A binder for the plasmid stabilization protein of Enterobacterales has to reconcile two kinds of chemistry. The site considered here, built from helices and an adjoining strand, places hydrophobic side chains beside acidic ones and exposed backbone groups. Covering the former is favorable, whereas covering the latter costs them their hydrogen bonds to water. Every structure and every effect on binding described here is predicted by computation rather than measured.

The target sequence is: MAYTVIFSPAAERQITDLHDYIAVHGSQMIADRFISELLDYLDGFIIFPERGNRRDDIRPGLRITHFRHRTVIAFAVDDEQILIAGIYHGGQSYD

The starting binder is a nanobody with the sequence: QVQLVESGGGLAQAGGSLRLSCAASGRTFDTLAMAWFRQPPGKEREFVAAGIGGGILTYYADSVKGRFTISRDNAKNTVYLQMNSLKPEDTAVYYCAAGNSLRFYSPGAYDYWGQGTQVTVSS

Co-folded model of the target and the binder:
């Protein structure tokens, strides 16, 4: 059975903000491409959800991985759901 | 069994508007990606608009940005495409699609497809 990716309200806002940031500092086309590629990367979690490093020290069950070098993805895997807790880009704090 | 049924297509003048509806049945769709694709005459099916994250995260093909708006009513299991400032190049069969993948631009991401509704925009 495939997993379902669920975005927290915070992660949804962060994706929207990231798109806007890239559009302002690059172009709309660059922003669209980056977000589509990020979502393609997250789509891979449906098959291989247990990625990245466990950070139970921050919160039990939390995992952290990176997309490219500058985007940190905080998530948890529970039953058949993958909750995306946050998406942090560049120098944004995730602690 | 899941069914997607499009409606609202028809003939419009350039500069006009149409609103497409896609009624979904057979399961709840509030966690699925839902999208609109179109197939212009003699061309491959192409991405138009998608809503993921329960419809909060929306994405559009460059050719329709600012003119088309995707929306969703999860209580009615219905997705809409508001099409404004229509152009003759918007003429196509429009398809509703739903799936569990985040690759919103790809037809392969969608497991469920409607049968399509024709939109014709005259100049």
């Amino acid at each position: 059975m495939a997993y379902t990716v669920i975005f927290s309200p915070a992660a949804e806002r962060q994706i929207t903000d990231l798109h806007d940031y890239i559009a302002v500092h690059g172009s709309q086309m660059i922003a669209d491409r980056f977000i589509s590629e990020l979502l393609d990367y997250l789509d891979g979690f449906i098959i291989f959800p247990e990625r990245g490093n466990r950070r139970d020290d921050i919160r039990p069950g939390l995992r952290i991985t990176h997309f490219r070098h500058r985007t940190v993805i905080a998530f948890a895997v529970d039953d058949e759901q993958i909750l995306i807790a946050g998406i942090y880009h560049g120098g944004q704090s995730y602690d | 069994q899941v069914q997607l049924v499009e409606s609202g297509g028809g003939l419009a003048q350039a500069g006009g508007s149409l609103r497409l509806s896609c009624a979904a049945s057979g399961r709840t769709f509030d966690t699925l990606a839902m999208a609109w694709f179109r197939q212009p005459p003699g061309k491959e099916r192409e991405f138009v608009a998608a809503g993921i994250g329960g419809g909060i995260l929306t994405y559009y093909a460059d050719s329709v940005k600012g003119r088309f708006t995707i929306s969703r009513d999860n209580a009615k299991n219905t997705v809409y495409l508001q099409m404004n400032s229509l152009k003759p190049e918007d003429t196509a069969v429009y398809y509703c699609a739903a799936g569990n993948s985040l690759r919103f631009y790809s037809p392969g991401a969608y497991d469920y497809w409607g049968q399509g509704t024709q939109v014709t925009v005259s100049s």

Residues are numbered sequentially along each chain, without an antibody numbering scheme. At the outset the nanobody engages the target mainly through its CDR2 and CDR3 loops. Each step makes one or two replacements in the running best, which is initially this starting design.

The first step combines L57A with F104L and is expected to reduce affinity greatly. In the starting binder, Leu57 of CDR2 lies against the target's Phe7, Glu12 and Ile15, while Phe104 of CDR3 covers target Ser36 and Leu39. The variant cannot be placed reliably on the target. Loss of nonpolar surface is a plausible cause, though the two replacements cannot be judged separately, and neither is kept.

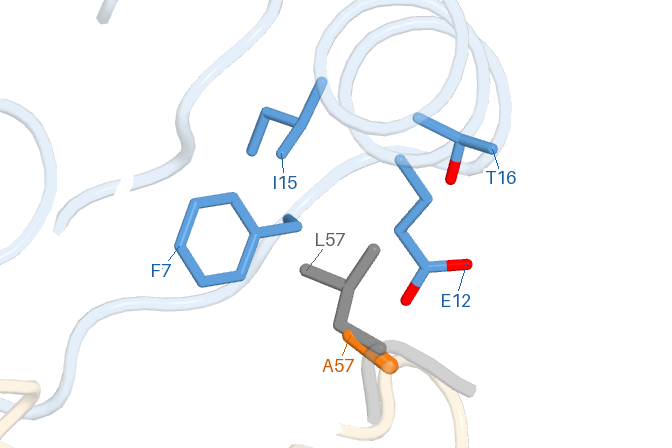
L57A, with the variant laid onto the earlier design's pose, shows the old side chain in gray, the new one in orange and target Phe7, Glu12, Ile15 and Thr16 in blue. Each close-up shows one of several predicted models, with close polar atoms joined by dashes; the discussion ignores those that don't recur across predictions.

Together, I56T and R103K are expected to enhance affinity. The binder's Thr56 rests against target Glu12 as isoleucine did, but brings a hydroxyl that may better suit an acidic neighbor. Lys103 keeps the arginine's contact with target Asp40 and Asp43, although the salt bridge to Asp40 disappears. Either replacement could account for the gain, and both enter the running best.

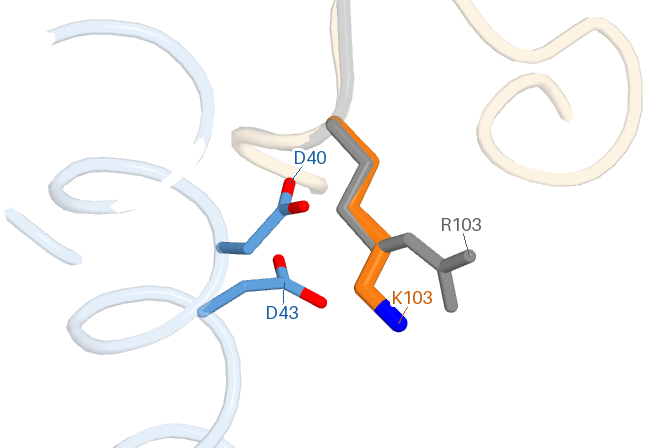
R103K is shown beside target Asp40 and Asp43.

In CDR1, T31V is expected to reduce affinity. The binder's Thr31 touches target Ile6, whereas valine, similar in shape but lacking the hydroxyl, finds no lasting partner. Elsewhere, binder Leu32 meets target Val5 and the backbone of binder Gly54 bonds to target Glu12, while binder Ile52 and Thr56 lose their hold on target Leu39 and Glu12. The exchange appears unfavorable, and Thr31 stays.

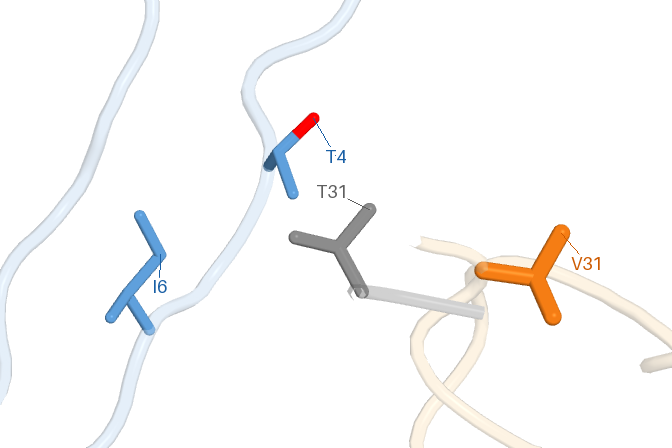
T31V is shown near target Thr4 and Ile6.

The next step pairs I52N with S101G, and a large reduction in affinity is expected. It removes both the hydrophobic contact of binder Ile52 with target Leu39 and the hydrogen bond from binder Ser101 to target Asp43. No dependable model of the complex emerges, so their shares of the loss are unknown. The running best is unchanged.

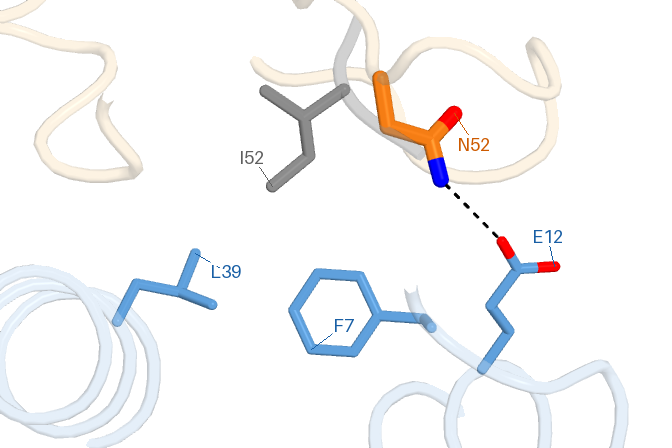
I52N appears with target Phe7, Glu12 and Leu39.

Made alone, I52Y is expected to reduce affinity sharply. Tyrosine puts a long, rigid ring with a polar tip where the binder's isoleucine meets target Leu39, and the variant has no well-defined bound position. The space may be suited to a compact aliphatic group, and Ile52 is retained.

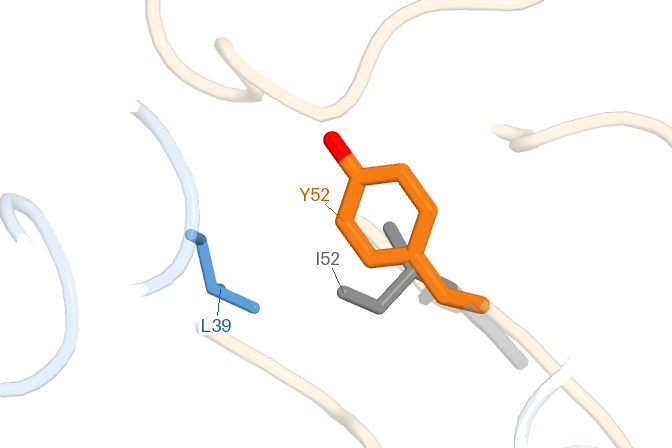
I52Y is drawn opposite target Leu39.

At the neighboring position, G53N is expected to enhance affinity greatly. The binder's Gly53 only grazes target Phe7 and Glu12. Asparagine lies against Phe7, forms a hydrogen bond with its backbone and forms another with Glu12. An amide can both donate and accept hydrogen bonds, so it probably satisfies polar groups that glycine leaves unattended while also filling space. Asn53 joins Thr56 and Lys103 in the running best.

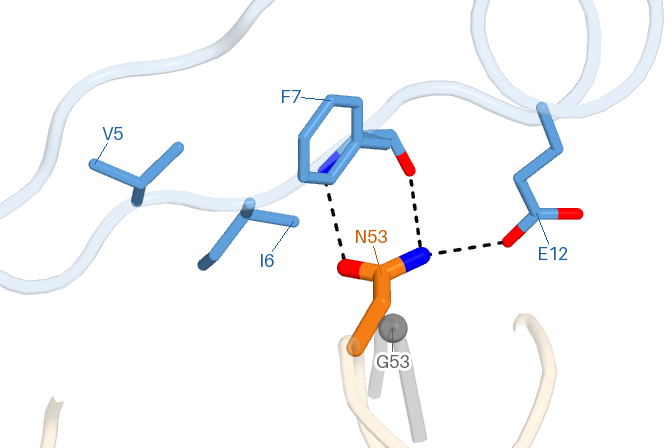
G53N is shown with target Val5, Ile6, Phe7 and Glu12.

Introducing L102R with K103N is expected to reduce affinity by a wide margin. The binder's Leu102 sits among target Val5, Phe7, Leu39 and Leu42, and its backbone bonds to target Asp43. Arginine gains a salt bridge to Asp43 and a hydrogen bond to the Val5 backbone but gives up much of that nonpolar contact, and Asn103 scarcely reaches the target. The whole nanobody shifts, picking up target His19 and Gln28 while its Asn53 parts from Phe7. The new polar contacts apparently cannot repay what the pair disrupts, and both replacements are discarded.

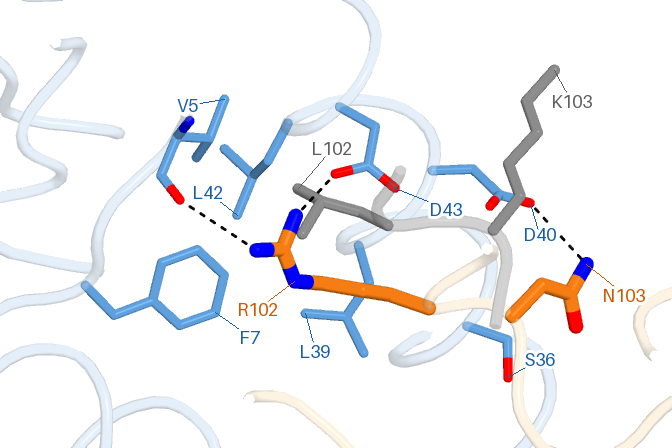
L102R and K103N are shown among target Val5, Phe7, Ser36, Leu39, Asp40, Leu42 and Asp43.

With I52F, affinity is expected to fall steeply. The ring maintains contact with target Leu39 and adds Phe7, and nearby binder residues gain contacts with target Ile6 and Glu12. However, binder Asn53 loses its hydrogen bond to Glu12, and Thr56 no longer rests against that residue. Binder Tyr105 also loses the hydrogen bond it makes to target Asp40 in the running best. Taken with the tyrosine result, this suggests that aromatic bulk disturbs the surrounding fit, and isoleucine remains.

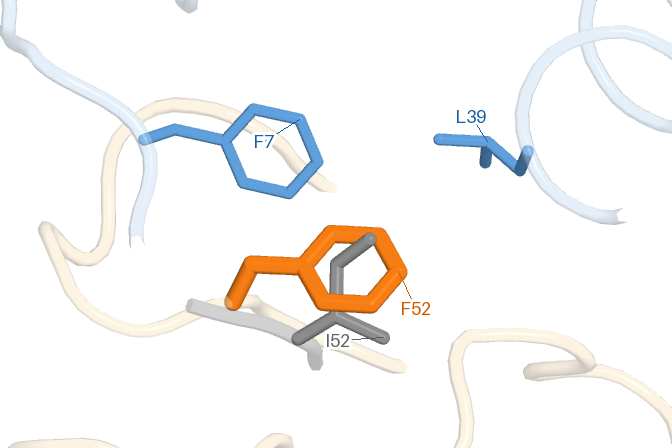
I52F appears beside target Phe7 and Leu39.

The replacement S101D is expected to reduce affinity severely. The binder's serine forms a hydrogen bond with target Asp43, whereas aspartate normally has no side-chain hydrogen to donate and would bring two negative charges together. Repulsion may contribute, although the variant yields no trustworthy complex in which to check this. Ser101 is kept.

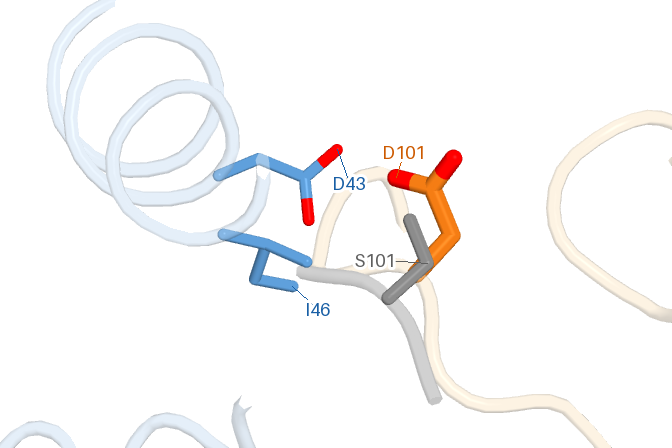
S101D is drawn near target Asp43 and Ile46.

For N100Y, the expectation is a large reduction in affinity. The binder's Asn100 forms a hydrogen bond with the backbone of target Tyr3. Tyrosine loses that bond and merely brushes target Asp43 and Ile46. A backbone partner demands a particular distance and direction, which the short amide presumably meets and the long ring does not. The running best keeps asparagine.

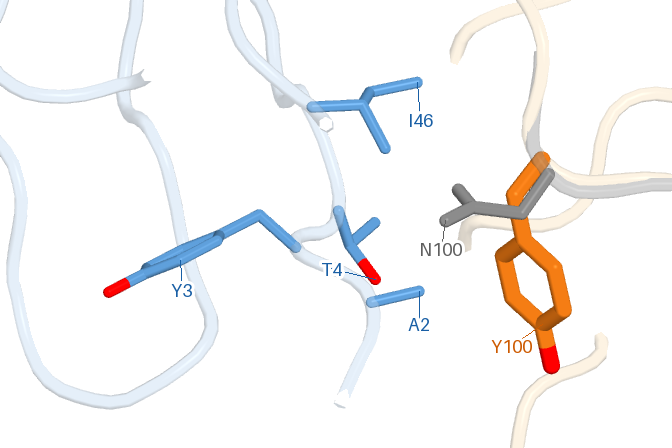
N100Y is shown with target Ala2, Tyr3, Thr4 and Ile46.

Back at binder position 101, S101R is expected to reduce affinity greatly. Arginine exchanges the serine's hydrogen bond for a salt bridge with target Asp43, and the backbone of binder Lys103 gains a bond to the same residue, while binder Tyr105 ceases to lie against target Asp40. These contacts do not readily explain so large a loss. Since both charges fare badly here, the position may need a small, neutral group such as the serine that stays.

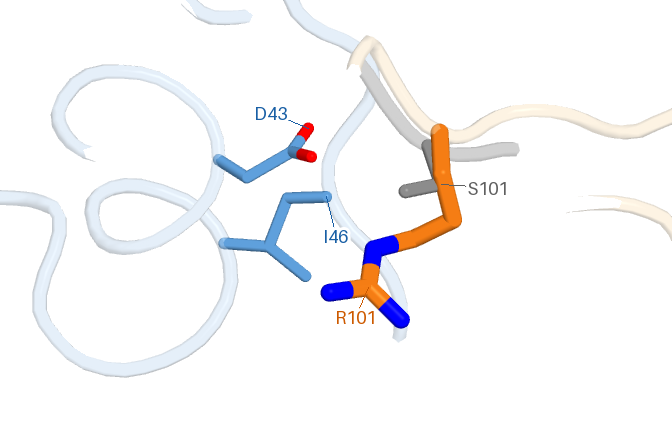
S101R appears alongside target Asp43 and Ile46.

When N53A is combined with K103R, a steep drop in affinity is expected. Alanine cannot make the asparagine's hydrogen bonds to target Phe7 and Glu12 and hardly meets either residue, and binder Leu57 also loses contact with Phe7. Arg103 adds a salt bridge to target Asp43. The earlier gain from G53N makes the missing amide a likely contributor, but this step does not isolate it. Neither replacement is carried forward.

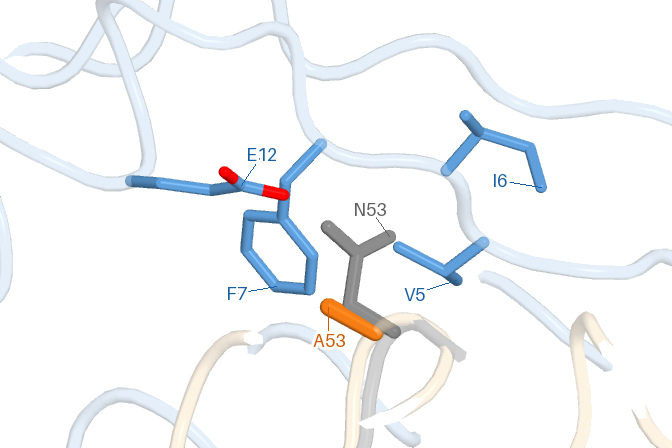
N53A is drawn with target Val5, Ile6, Phe7 and Glu12.

Further along CDR2, Y59R is expected to reduce affinity. The binder's Tyr59 spans target Ile35 and Leu39, a helical turn apart. Arginine keeps Ile35 and forms a salt bridge with target Asp32, but it leaves Leu39, and binder Thr56 stops resting on target Glu12. Covering the nonpolar pair seems to be worth more than the added charge pair, and tyrosine is retained.

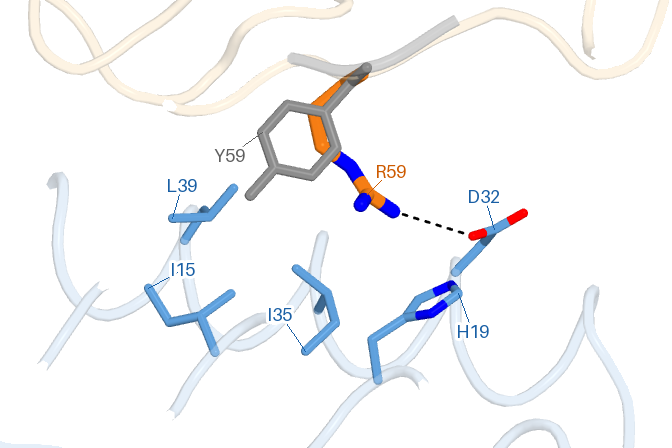
Y59R is shown among target Ile15, His19, Asp32, Ile35 and Leu39.

The opposite charge, introduced by Y59E, is also expected to reduce affinity. Glutamate makes only glancing contact with target Ile35 and Leu39, where the tyrosine ring offers a broad face. Both charged replacements thus uncover hydrophobic surface, which is a likelier common cause than the sign of the charge. Tyr59 again stays.

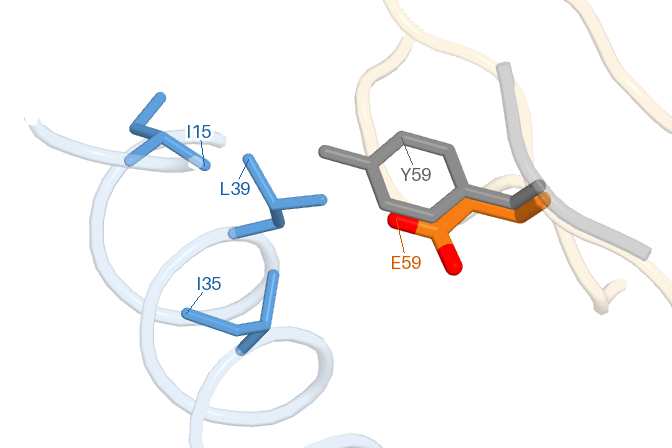
Y59E appears with target Ile15, Ile35 and Leu39.

A step joining N100S to K103R is expected to lower affinity. Serine, shorter than asparagine, misses the backbone of target Tyr3 and only skims target Asp43 and Ile46. Arg103 keeps the lysine's contacts and adds a salt bridge to Asp43, but binder Tyr105 loses both its hydrogen bond and its close contact with target Asp40. Either set of losses could outweigh the new bridge, and the pair is set aside.

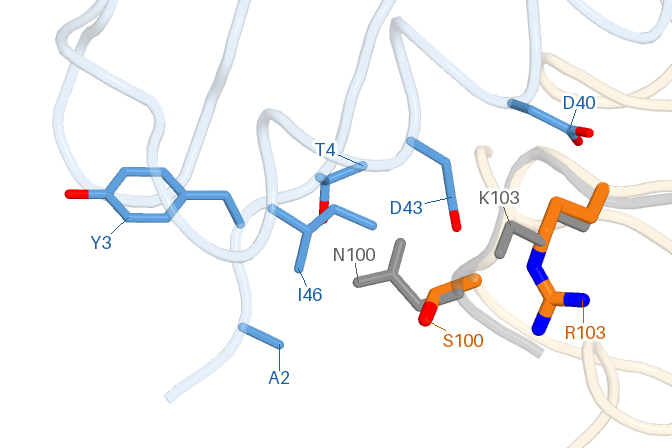
K103R and N100S are shown with target Ala2, Tyr3, Thr4, Asp40, Asp43 and Ile46.

Replacing two leucines through L57P and L102F is expected to reduce affinity drastically. In the running best, Leu57 touches target Phe7 and Glu12, and Leu102 occupies the hydrophobic patch between the target's strand and helix. Proline could distort the CDR2 backbone and phenylalanine could overfill the patch, but without a reliable bound structure both ideas remain conjecture. The leucines are kept.

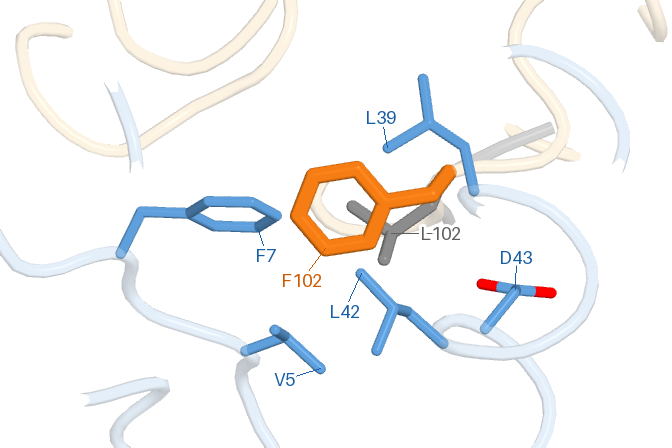
L102F is drawn amid target Val5, Phe7, Leu39, Leu42 and Asp43.

From K103Y, a large loss of affinity is expected. The binder's Lys103 lies along target Asp40 and Asp43, whereas the tyrosine variant settles into no clear binding mode. Even without a salt bridge, a flexible, positively charged chain probably suits this acidic surface better than a rigid, neutral ring. Lysine remains in the running best.

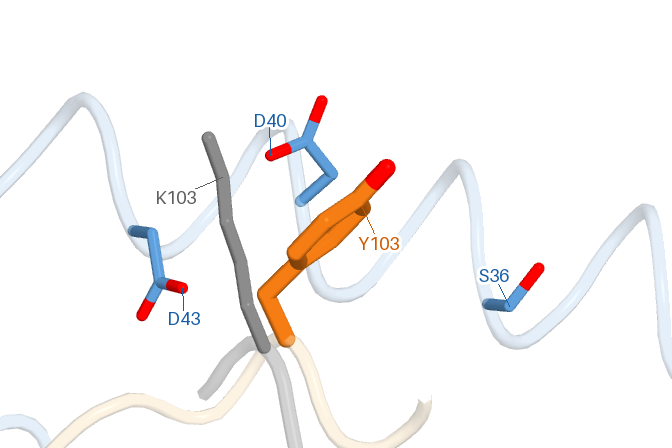
K103Y appears near target Ser36, Asp40 and Asp43.

The replacement Y105F is expected to reduce affinity. The binder's Tyr105 rests against target Asp40 and forms a hydrogen bond with it, while phenylalanine lies against target Ser36 instead. Because the two side chains differ only by a hydroxyl, the lost bond is the simplest explanation, and tyrosine is retained.

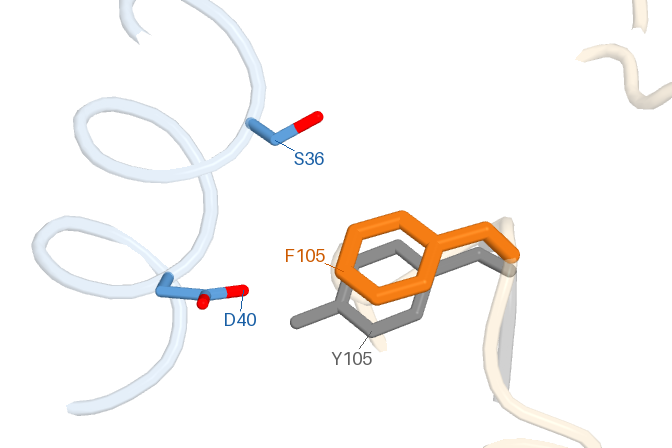
Y105F is shown beside target Ser36 and Asp40.

The best design overall carries G53N, I56T and R103K. Its interface is modelled with confidence, and its predicted affinity is far higher than that of the starting nanobody.

Its sequence is: QVQLVESGGGLAQAGGSLRLSCAASGRTFDTLAMAWFRQPPGKEREFVAAGINGGTLTYYADSVKGRFTISRDNAKNTVYLQMNSLKPEDTAVYYCAAGNSLKFYSPGAYDYWGQGTQVTVSS

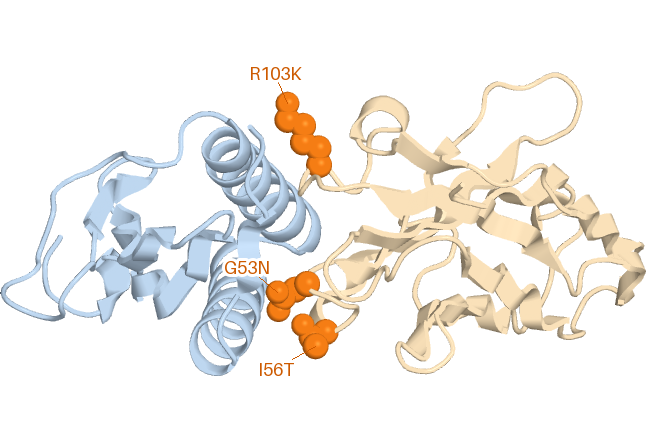
The whole final complex is shown with the target in pale blue, the binder in pale orange and the side chains that differ from the start as orange spheres.

Against this target, the predictions favor a closely fitted hydrophobic center. The binder's Ile52, Tyr59, Leu102 and Phe104 converge on target Leu39, while its Leu57 and Leu102 meet target Phe7. Position 52 appears to need a compact aliphatic side chain, and position 59 does better with an aromatic face than with either charge. The case for Leu57, Leu102 and Phe104 is less direct, since each is replaced only alongside another residue.

Around that center, the predictions favor neutral hydrogen-bonding side chains of suitable length. On the binder, Asn53 and Asn100 reach the target backbone at Phe7 and Tyr3, while the hydroxyl-bearing Thr56, Ser101 and Tyr105 pair with target Glu12, Asp43 and Asp40, respectively. A flexible lysine at binder position 103 complements the two aspartates. The changes to avoid are aromatic bulk at positions 52, 100 and 103, charge at 59 and 101, and removal of the amides at 53 and 100 or the hydroxyl at 105. Although the site is acidic, the predictions give no advantage to a new salt bridge that comes at the cost of hydrophobic contact or an established hydrogen bond.